Mutational analysis of a minibinder against BegalDRAFT_1603

The target is the UPF0225 protein BegalDRAFT_1603 from Beggiatoa.

Target sequence: MPKKPLINPCPCGSERPLQQCCLLYMQGEVFPPTAEALMRSRYTAYVLGNTDYLRATWHPETCPTTLNLTEAHRWTRLQIVKTQAGSATETQGVVHFKAYYKLPTGRGGRLEEISHFVRIGQQWFYVDGQLCE

Starting binder: QVKLSRKQKRQVKREHKFARKLFREVFRFLEKNYKNFTKKQKRLTFKIYRLVRRHYKAANRGKPKKYKRLRRRIKRTFRKLKRSFRRSMKKRQ

A model of the two together, with the target as the first chain:
């Protein structure tokens, strides 16, 4: 039985259309309610090259001066490994994820990070992360 | 994404430098004091977040009249928040 393909699926892997998933957060009509939701939306922003969203959701103390998305990585999949805290009622959260990519040569790779988030008021912010070997 | 000229990219980089100083000041204030905010102060915080989003969007599109106006509006809203907070803290003493 052939599966019906999704029209414009969200890159974050939710299996929902982009317009009904991370795009809502990037448009600014609603804020991500959890650290995981923010992390997924930031991954999607990297896929789409949306640097204004990345800056707006980055903690100002840790946000880089120059944000350059000219890296050759083509992000292909996001996997959430584990979360610690980061619920809608908390102000701290940790998301452990794997992001897979391909280089222009066709060679695949993986970025694995344990990322830290804080909620200041109604909005979650990415702070920093530790790359895993 | 909108492609910007070399001149526009330099203008946006300067704007990010100015805005970063303001945003760091705002966020430090929020991190320290948000737990003690009134409902009005929380609404002002939400307004600041939406203005910051609009500011980055305008900068990314190379709209200097708009992003400079938004930065000034953020600064004005932040002053209003600080005044409101100081008044509310005095009433608690």
């Amino acid at each position: 039985m052939p599966k019906k393909p999704l029209i414009n699926p969200c890159p974050c892997g939710s299996e929902r259309p982009l317009q009904q998933c991370c795009l809502l957060y990037m448009q600014g009509e609603v804020f991500p309610p959890t650290a995981e939701a923010l992390m997924r939306s930031r991954y999607t922003a990297y896929v789409l090259g949306n640097t204004d969203y990345l800056r707006a959701t980055w903690h100002p103390e840790t946000c880089p001066t120059t944000l350059n998305l000219t890296e050759a990585h083509r992000w292909t999949r996001l996997q959430i490994v584990k979360t610690q805290a980061g619920s809608a009622t908390e102000t701290q959260g940790v998301v452990h994820f794997k992001a897979y990519y391909k280089l222009p040569t066709g060679r695949g790779g993986r970025l694995e990070e344990i990322s830290h988030f804080v909620r200041i008021g109604q909005q979650w912010f990415y702070v920093d992360g530790q790359l895993c070997e | 994404q909108v492609k910007l000229s070399r001149k526009q990219k330099r203008q946006v980089k300067r704007e990010h430098k100015f805005a970063r100083k303001l945003f760091r000041e705002v966020f430090r204030f929020l991190e320290k004091n948000y737990k003690n905010f009134t409902k009005k102060q929380k609404r002002l915080t939400f307004k600041i977040y939406r203005l910051v989003r609009r500011h980055y969007k305008a900068a990314n599109r190379g709209k200097p009249k708009k992003y400079k106006r938004l930065r000034r509006r953020i600064k004005r809203t932040f002053r209003k928040l600080k005044r409101s907070f100081r008044r509310s803290m005095k009433k608690r003493q």

All structures and effects on binding described here are computer predictions, not measurements.

The first mutant combines R24H in helix 1, Y34W in the following loop and T45I in helix 2. In the starting design, R24 lies against target P60 and E61 and hydrogen-bonds to the P60 backbone. Y34 contacts target G121 and bonds to Q122, which T45 only grazes. The modelled interaction gets much weaker, and the starting design remains the parent. No reliable pose emerges. The shorter histidine may fail to replace the arginine's contacts, but the mutations cannot be judged separately.

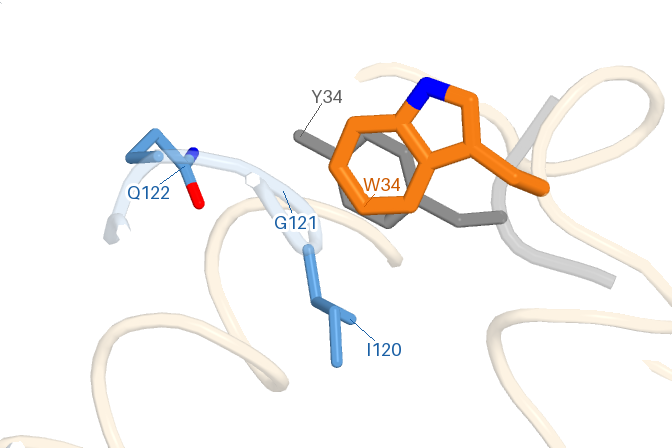
Y34W overlaid on the parent's pose near target I120, G121 and Q122, with the old side chain gray, the new one orange and target residues blue. Each close-up shows one of several predicted models, with close polar atoms joined by dashes; the text goes by what most predictions agree on, which may be fewer bonds.

R50N shortens a helix 2 residue that brushes target G28. Predicted binding is essentially unchanged, and the parent is kept. Asparagine makes the same marginal contact, suggesting that the arginine contributes little here.

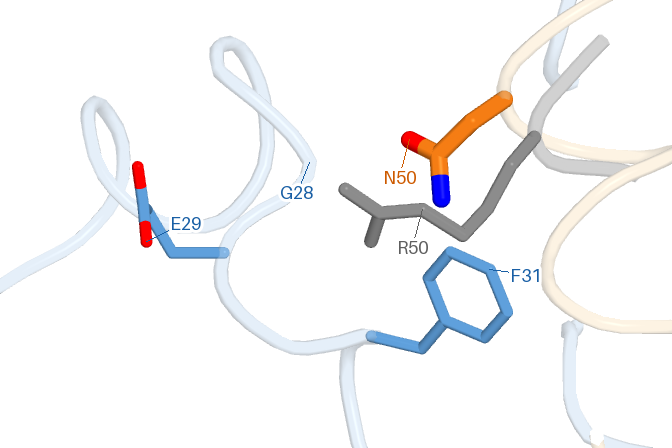
R50N beside target G28, E29 and F31.

Y49I replaces a helix 2 tyrosine that rests on target F31, Q123 and F125 and hydrogen-bonds to the I120 backbone. The mutation is expected to hurt and is dropped. Isoleucine still reaches Q123 and F125 but loses F31 and the hydrogen bond. This site probably needs both the reach of the ring and its hydroxyl.

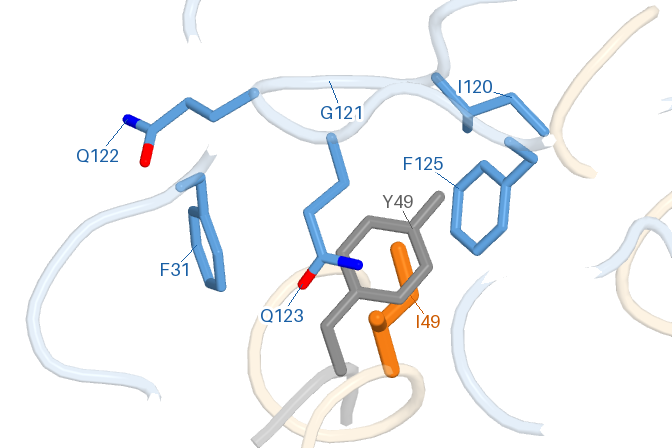
Y49I with target F31, I120, Q123 and F125.

F46A removes a helix 2 ring that sits against target F31. The modelled interaction gets stronger, and this mutant becomes the parent. Alanine makes no persistent contact, and binder Y49 also loses touch with target F31. The contacts do not explain the gain, though the bulky ring may have hindered the helix from seating.

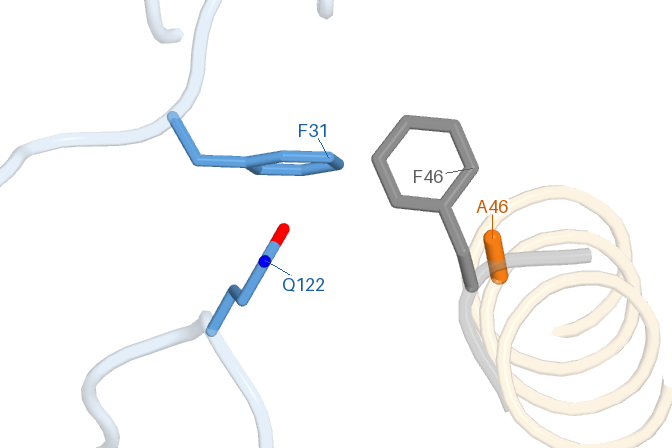
F46A near target F31 and Q122.

The next mutant carries R20K, R24K and E31A in helix 1 and K57A in helix 2. R20 skims the target loop around C63, while R24 bonds to the backbone of target P60 and E61 and forms a salt bridge with E61. E31 hydrogen-bonds to target H59 and leans on I120, and K57 touches target D52. Together the mutations are expected to hurt badly, so none is kept. K20 bonds to the C63 backbone and A57 still meets D52, but K24 loses the arginine's polar contacts and A31 hardly reaches I120. The losses at binder positions 24 and 31 are plausible causes.

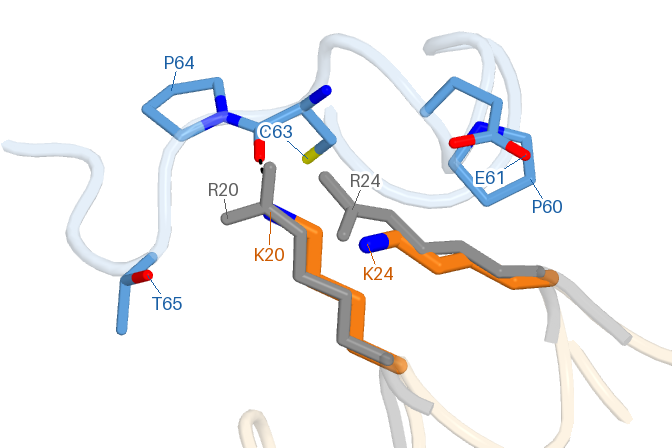
R24K and R20K along target P60, E61, C63, P64 and T65.

E31L alone changes the glutamate that contacts target H59 and I120. The result is a far weaker modelled interaction, and the parent stands. Leucine keeps the I120 contact but cannot hydrogen-bond to H59, and binder R24 loses its bond to the target E61 backbone. Hydrophobic contact alone appears insufficient at this position.

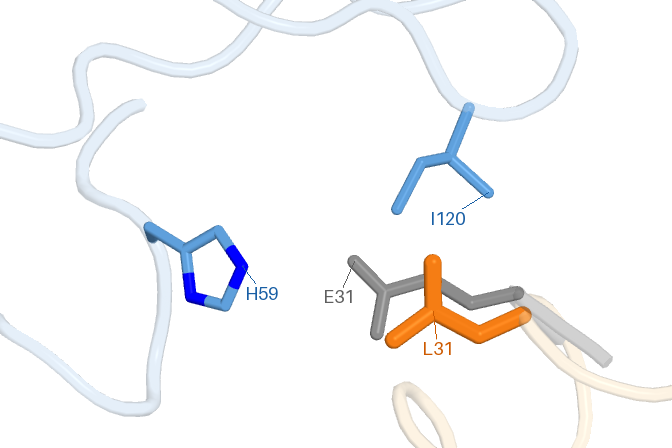
E31L with target H59 and I120.

R24I is next paired with Y56K and N60K in helix 2. R24 grips target P60 and E61, Y56 covers target D52, R55 and A56, and N60 hydrogen-bonds to target T51. Predicted binding weakens sharply, and the mutant is discarded. It has no dependable pose, perhaps because it gives up a salt bridge and an aromatic contact at separate parts of the interface.

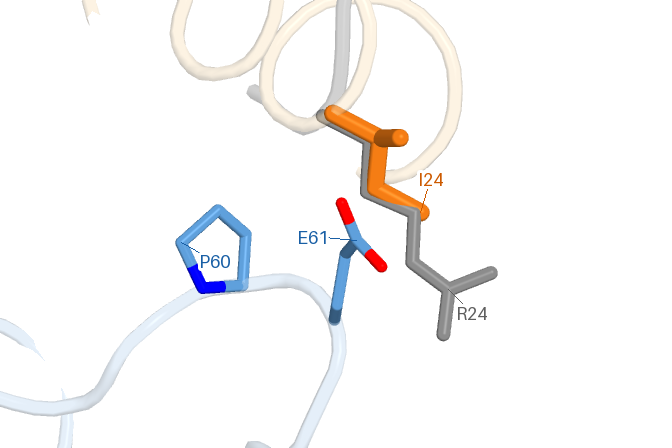
R24I beside target P60 and E61.

R28N, E31W and Y34T alter the end of helix 1 and the adjoining loop. R28 forms a salt bridge with target E61, E31 contacts target H59 and I120, and Y34 lies on target G121. The set is expected to hurt greatly and is not retained. The model cannot place this binder with confidence. Lost charge pairing and altered side-chain bulk could both contribute.

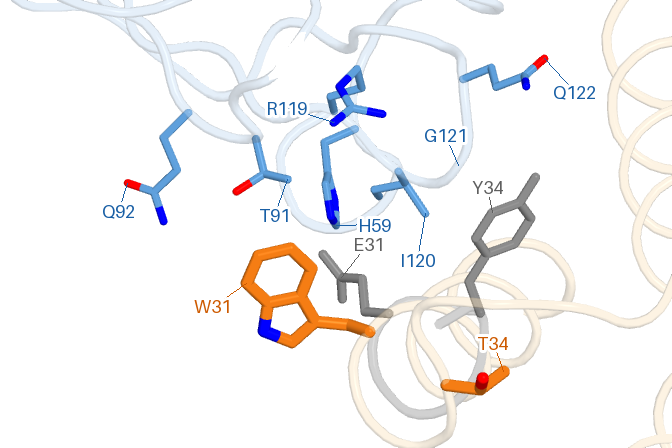
E31W and Y34T overlaid on the parent's pose near target H59, I120, G121 and Q122.

Another mutant joins R53H and K57R in helix 2 with K73 in place of R73 (R73K) in helix 3. R53 bonds to the backbone of target Y25 and M26 and contacts target Y53 and A56. K57 touches target D52, and R73 has no lasting contact. The modelled interaction strengthens, making this the new parent. H53 keeps the Y53 and A56 contacts, adds target G28 and hydrogen-bonds to D52. R57 forms a salt bridge with D52 and bonds to the target Q27 backbone, while K73 stays off the interface. Fuller engagement of D52 is a likely reason, although no mutation is isolated.

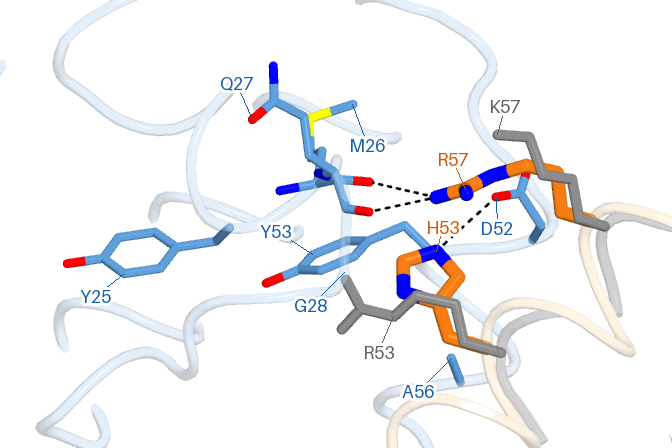
R53H and K57R among target Y25, M26, Q27, G28, D52, Y53 and A56.

R20K, T45V and H53Q follow. R20 now bonds to the backbone of target P60 and C63, T45 grazes target Q122, and H53 sits among target G28, D52, Y53 and A56. These mutations are expected to hurt, and the parent is unchanged. K20 bonds only to C63, and V45 remains peripheral. Q53 keeps A56 and bonds to the target M26 backbone but loses the histidine's other partners. A compact ring may fill this site better, though R20K could share the blame.

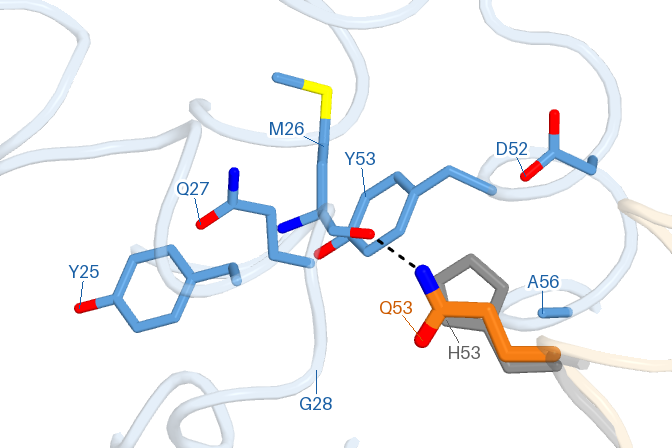
H53Q with target M26, G28, D52, Y53 and A56.

F23L in helix 1 is combined with Y56L and R57E. F23 lightly touches target P60, Y56 spans target D52, R55 and A56, and R57 engages target Q27 and D52. The modelled interaction becomes much weaker, and the mutant is set aside. No credible pose is found. Glutamate would be expected to repel D52, and leucine lacks the tyrosine's flat face.

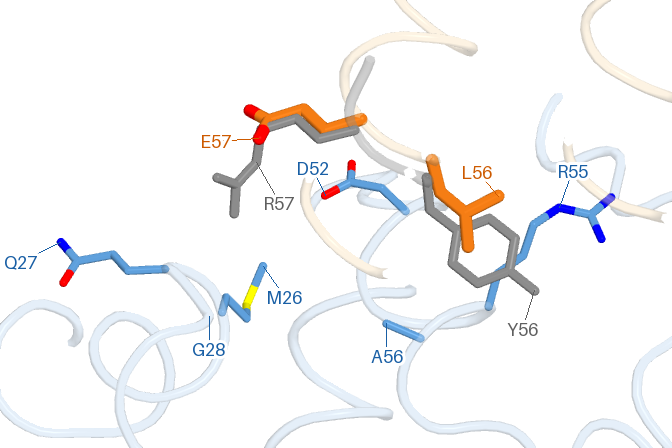
Y56L and R57E overlaid on the parent's pose near target Q27, D52, R55 and A56.

K13R, R24K, F27L and E31A all fall in helix 1. K13 brushes target T66, R24 holds target P60 and E61, F27 nestles against target P60, I120 and F125, and E31 meets target H59 and I120. A large loss of binding is predicted, so the parent stays. The binder's placement becomes uncertain. R24K and E31A also featured in an earlier heavy loss, so the cost of shrinking F27 is unresolved.

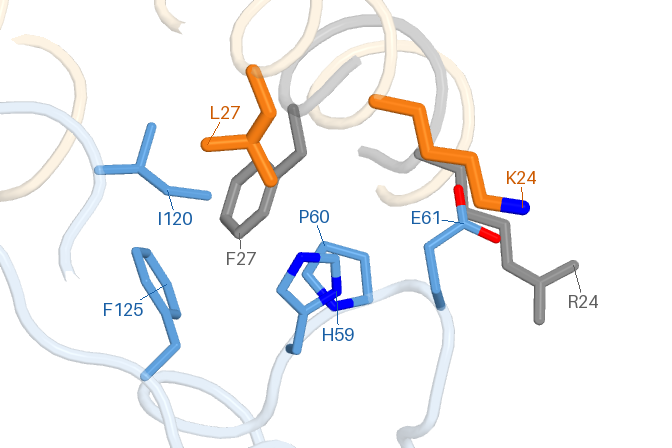
F27L and R24K with target H59, P60, E61, I120 and F125.

K35D and T38N in the loop, A59I in helix 2 and K65R in helix 3 replace residues with no stable target contact. The combination is expected to help and is carried forward as the parent. The new side chains do not engage the target either. However, binder F23 settles onto target P60 and F125 and binder R20 onto C63, while binder R24 and Y34 lose hydrogen bonds. The benefit is presumably indirect, perhaps a shift in how the helices sit.

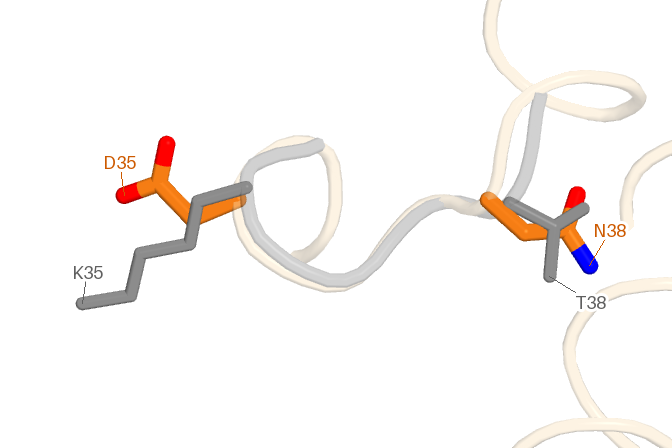
K35D and T38N, with no target residue close enough to be drawn.

R28Y and L30F in helix 1 are tested with Y56E. R28 pairs with target E61, L30 skims target I120, and Y56 lies across target D52, R55 and A56. The modelled interaction is far weaker, and the mutations are dropped. Y28 makes no lasting contact, and F30 stays marginal. E56 gains a salt bridge with R55, which apparently cannot offset losing the ring and the E61 pairing.

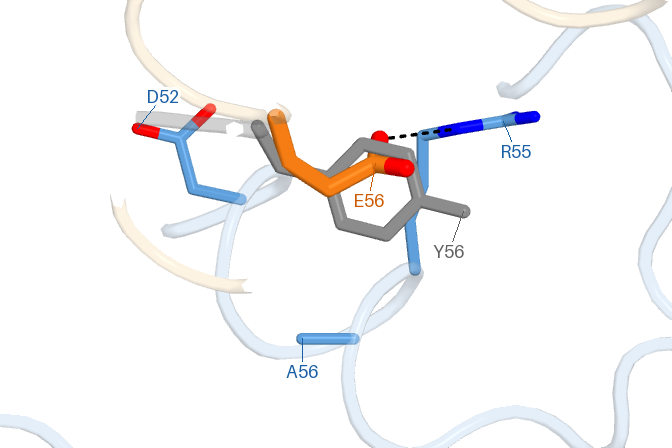
Y56E with target D52, R55 and A56.

R50W revisits an arginine that now contacts target F31 and forms a salt bridge and backbone hydrogen bond with target E29. The modelled interaction is about as strong as before, and the parent is retained. Tryptophan only brushes target G28 and E29, while binder H53 trades target D52 for Q123 and binder R57 adds polar contacts. These adjustments may compensate, but, as with R50N, the arginine seems dispensable.

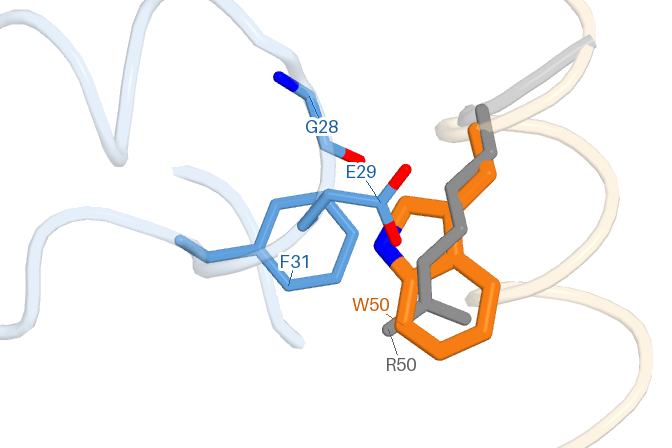
R50W beside target G28, E29 and F31.

R20M, E31A, A46P and Y56H span helices 1 and 2. R20 bonds to the backbone of target P60 and C63, and E31 leans on target I120. A46 now touches target F31 and Q122, and Y56 covers target D52, R55 and A56. Predicted binding gets weaker, so the mutant is not adopted. P46 and H56 preserve their predecessors' contacts, but M20 touches P60 without hydrogen bonds and A31 scarcely reaches I120. These losses, or proline straining the helix, may be responsible.

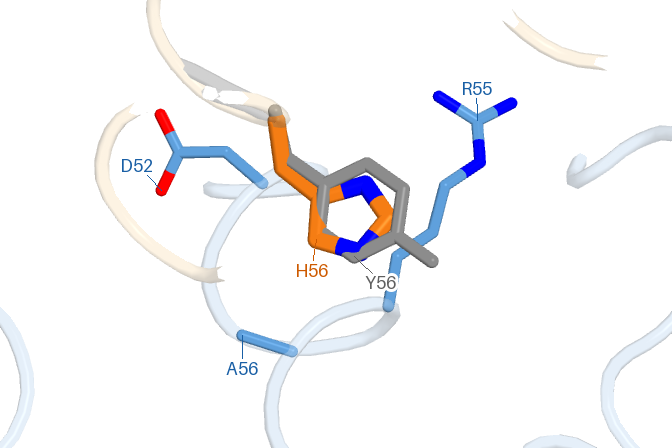
Y56H with target D52, R55 and A56.

R28K and E31Q in helix 1 accompany K42F and R50Q in helix 2. R28 pairs with target E61, E31 contacts target I120, the K42 backbone bonds to target Q122, and R50 engages target E29 and F31. The combination is expected to hurt severely and is rejected. Q31 and F42 keep the old contacts, but K28 and Q50 lose their salt bridges, and binder R20 lets go of target P60 and C63. Since position 50 tolerates other substitutions, a loosened helix 1 is the likelier cause.

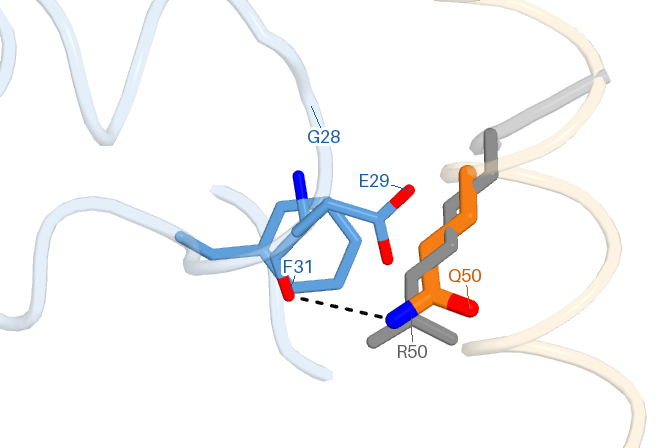
R50Q near target G28, E29 and F31.

The best design carries K35D, T38N, F46A, R53H, K57R, A59I, K65R and R73K. Its modelled interaction is much stronger than that of the starting design, and its interface is predicted with confidence.

Final binder: QVKLSRKQKRQVKREHKFARKLFREVFRFLEKNYDNFNKKQKRLTAKIYRLVHRHYRAINRGKPRKYKRLRRKIKRTFRKLKRSFRRSMKKRQ

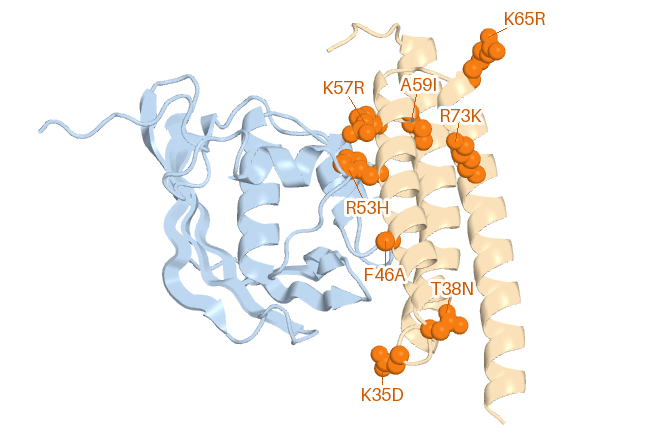
The final complex, with the target pale blue, the binder pale orange and side chains that differ from the start shown as orange spheres.

On helix 1, the predictions favor arginines at binder positions 20, 24 and 28, facing the backbone and the acidic E61 of the target's P60 to C63 loop. They also favor phenylalanines at 23 and 27 against target P60 and F125, and glutamate at 31 beside target I120. On helix 2, they favor a small residue at 46 and tyrosine at 49, reaching target F31, F125 and the I120 backbone. Histidine at 53, tyrosine at 56 and arginine at 57 suit the patch around target D52, while position 50 is permissive.

Single mutants argue against leucine at binder position 31, isoleucine at 49 and phenylalanine at 46. The other preferences rest on combined mutations and are less certain. They suggest avoiding replacement of the helix 1 arginines, even by lysine, loss of the ring at 56, and negative charge facing target D52.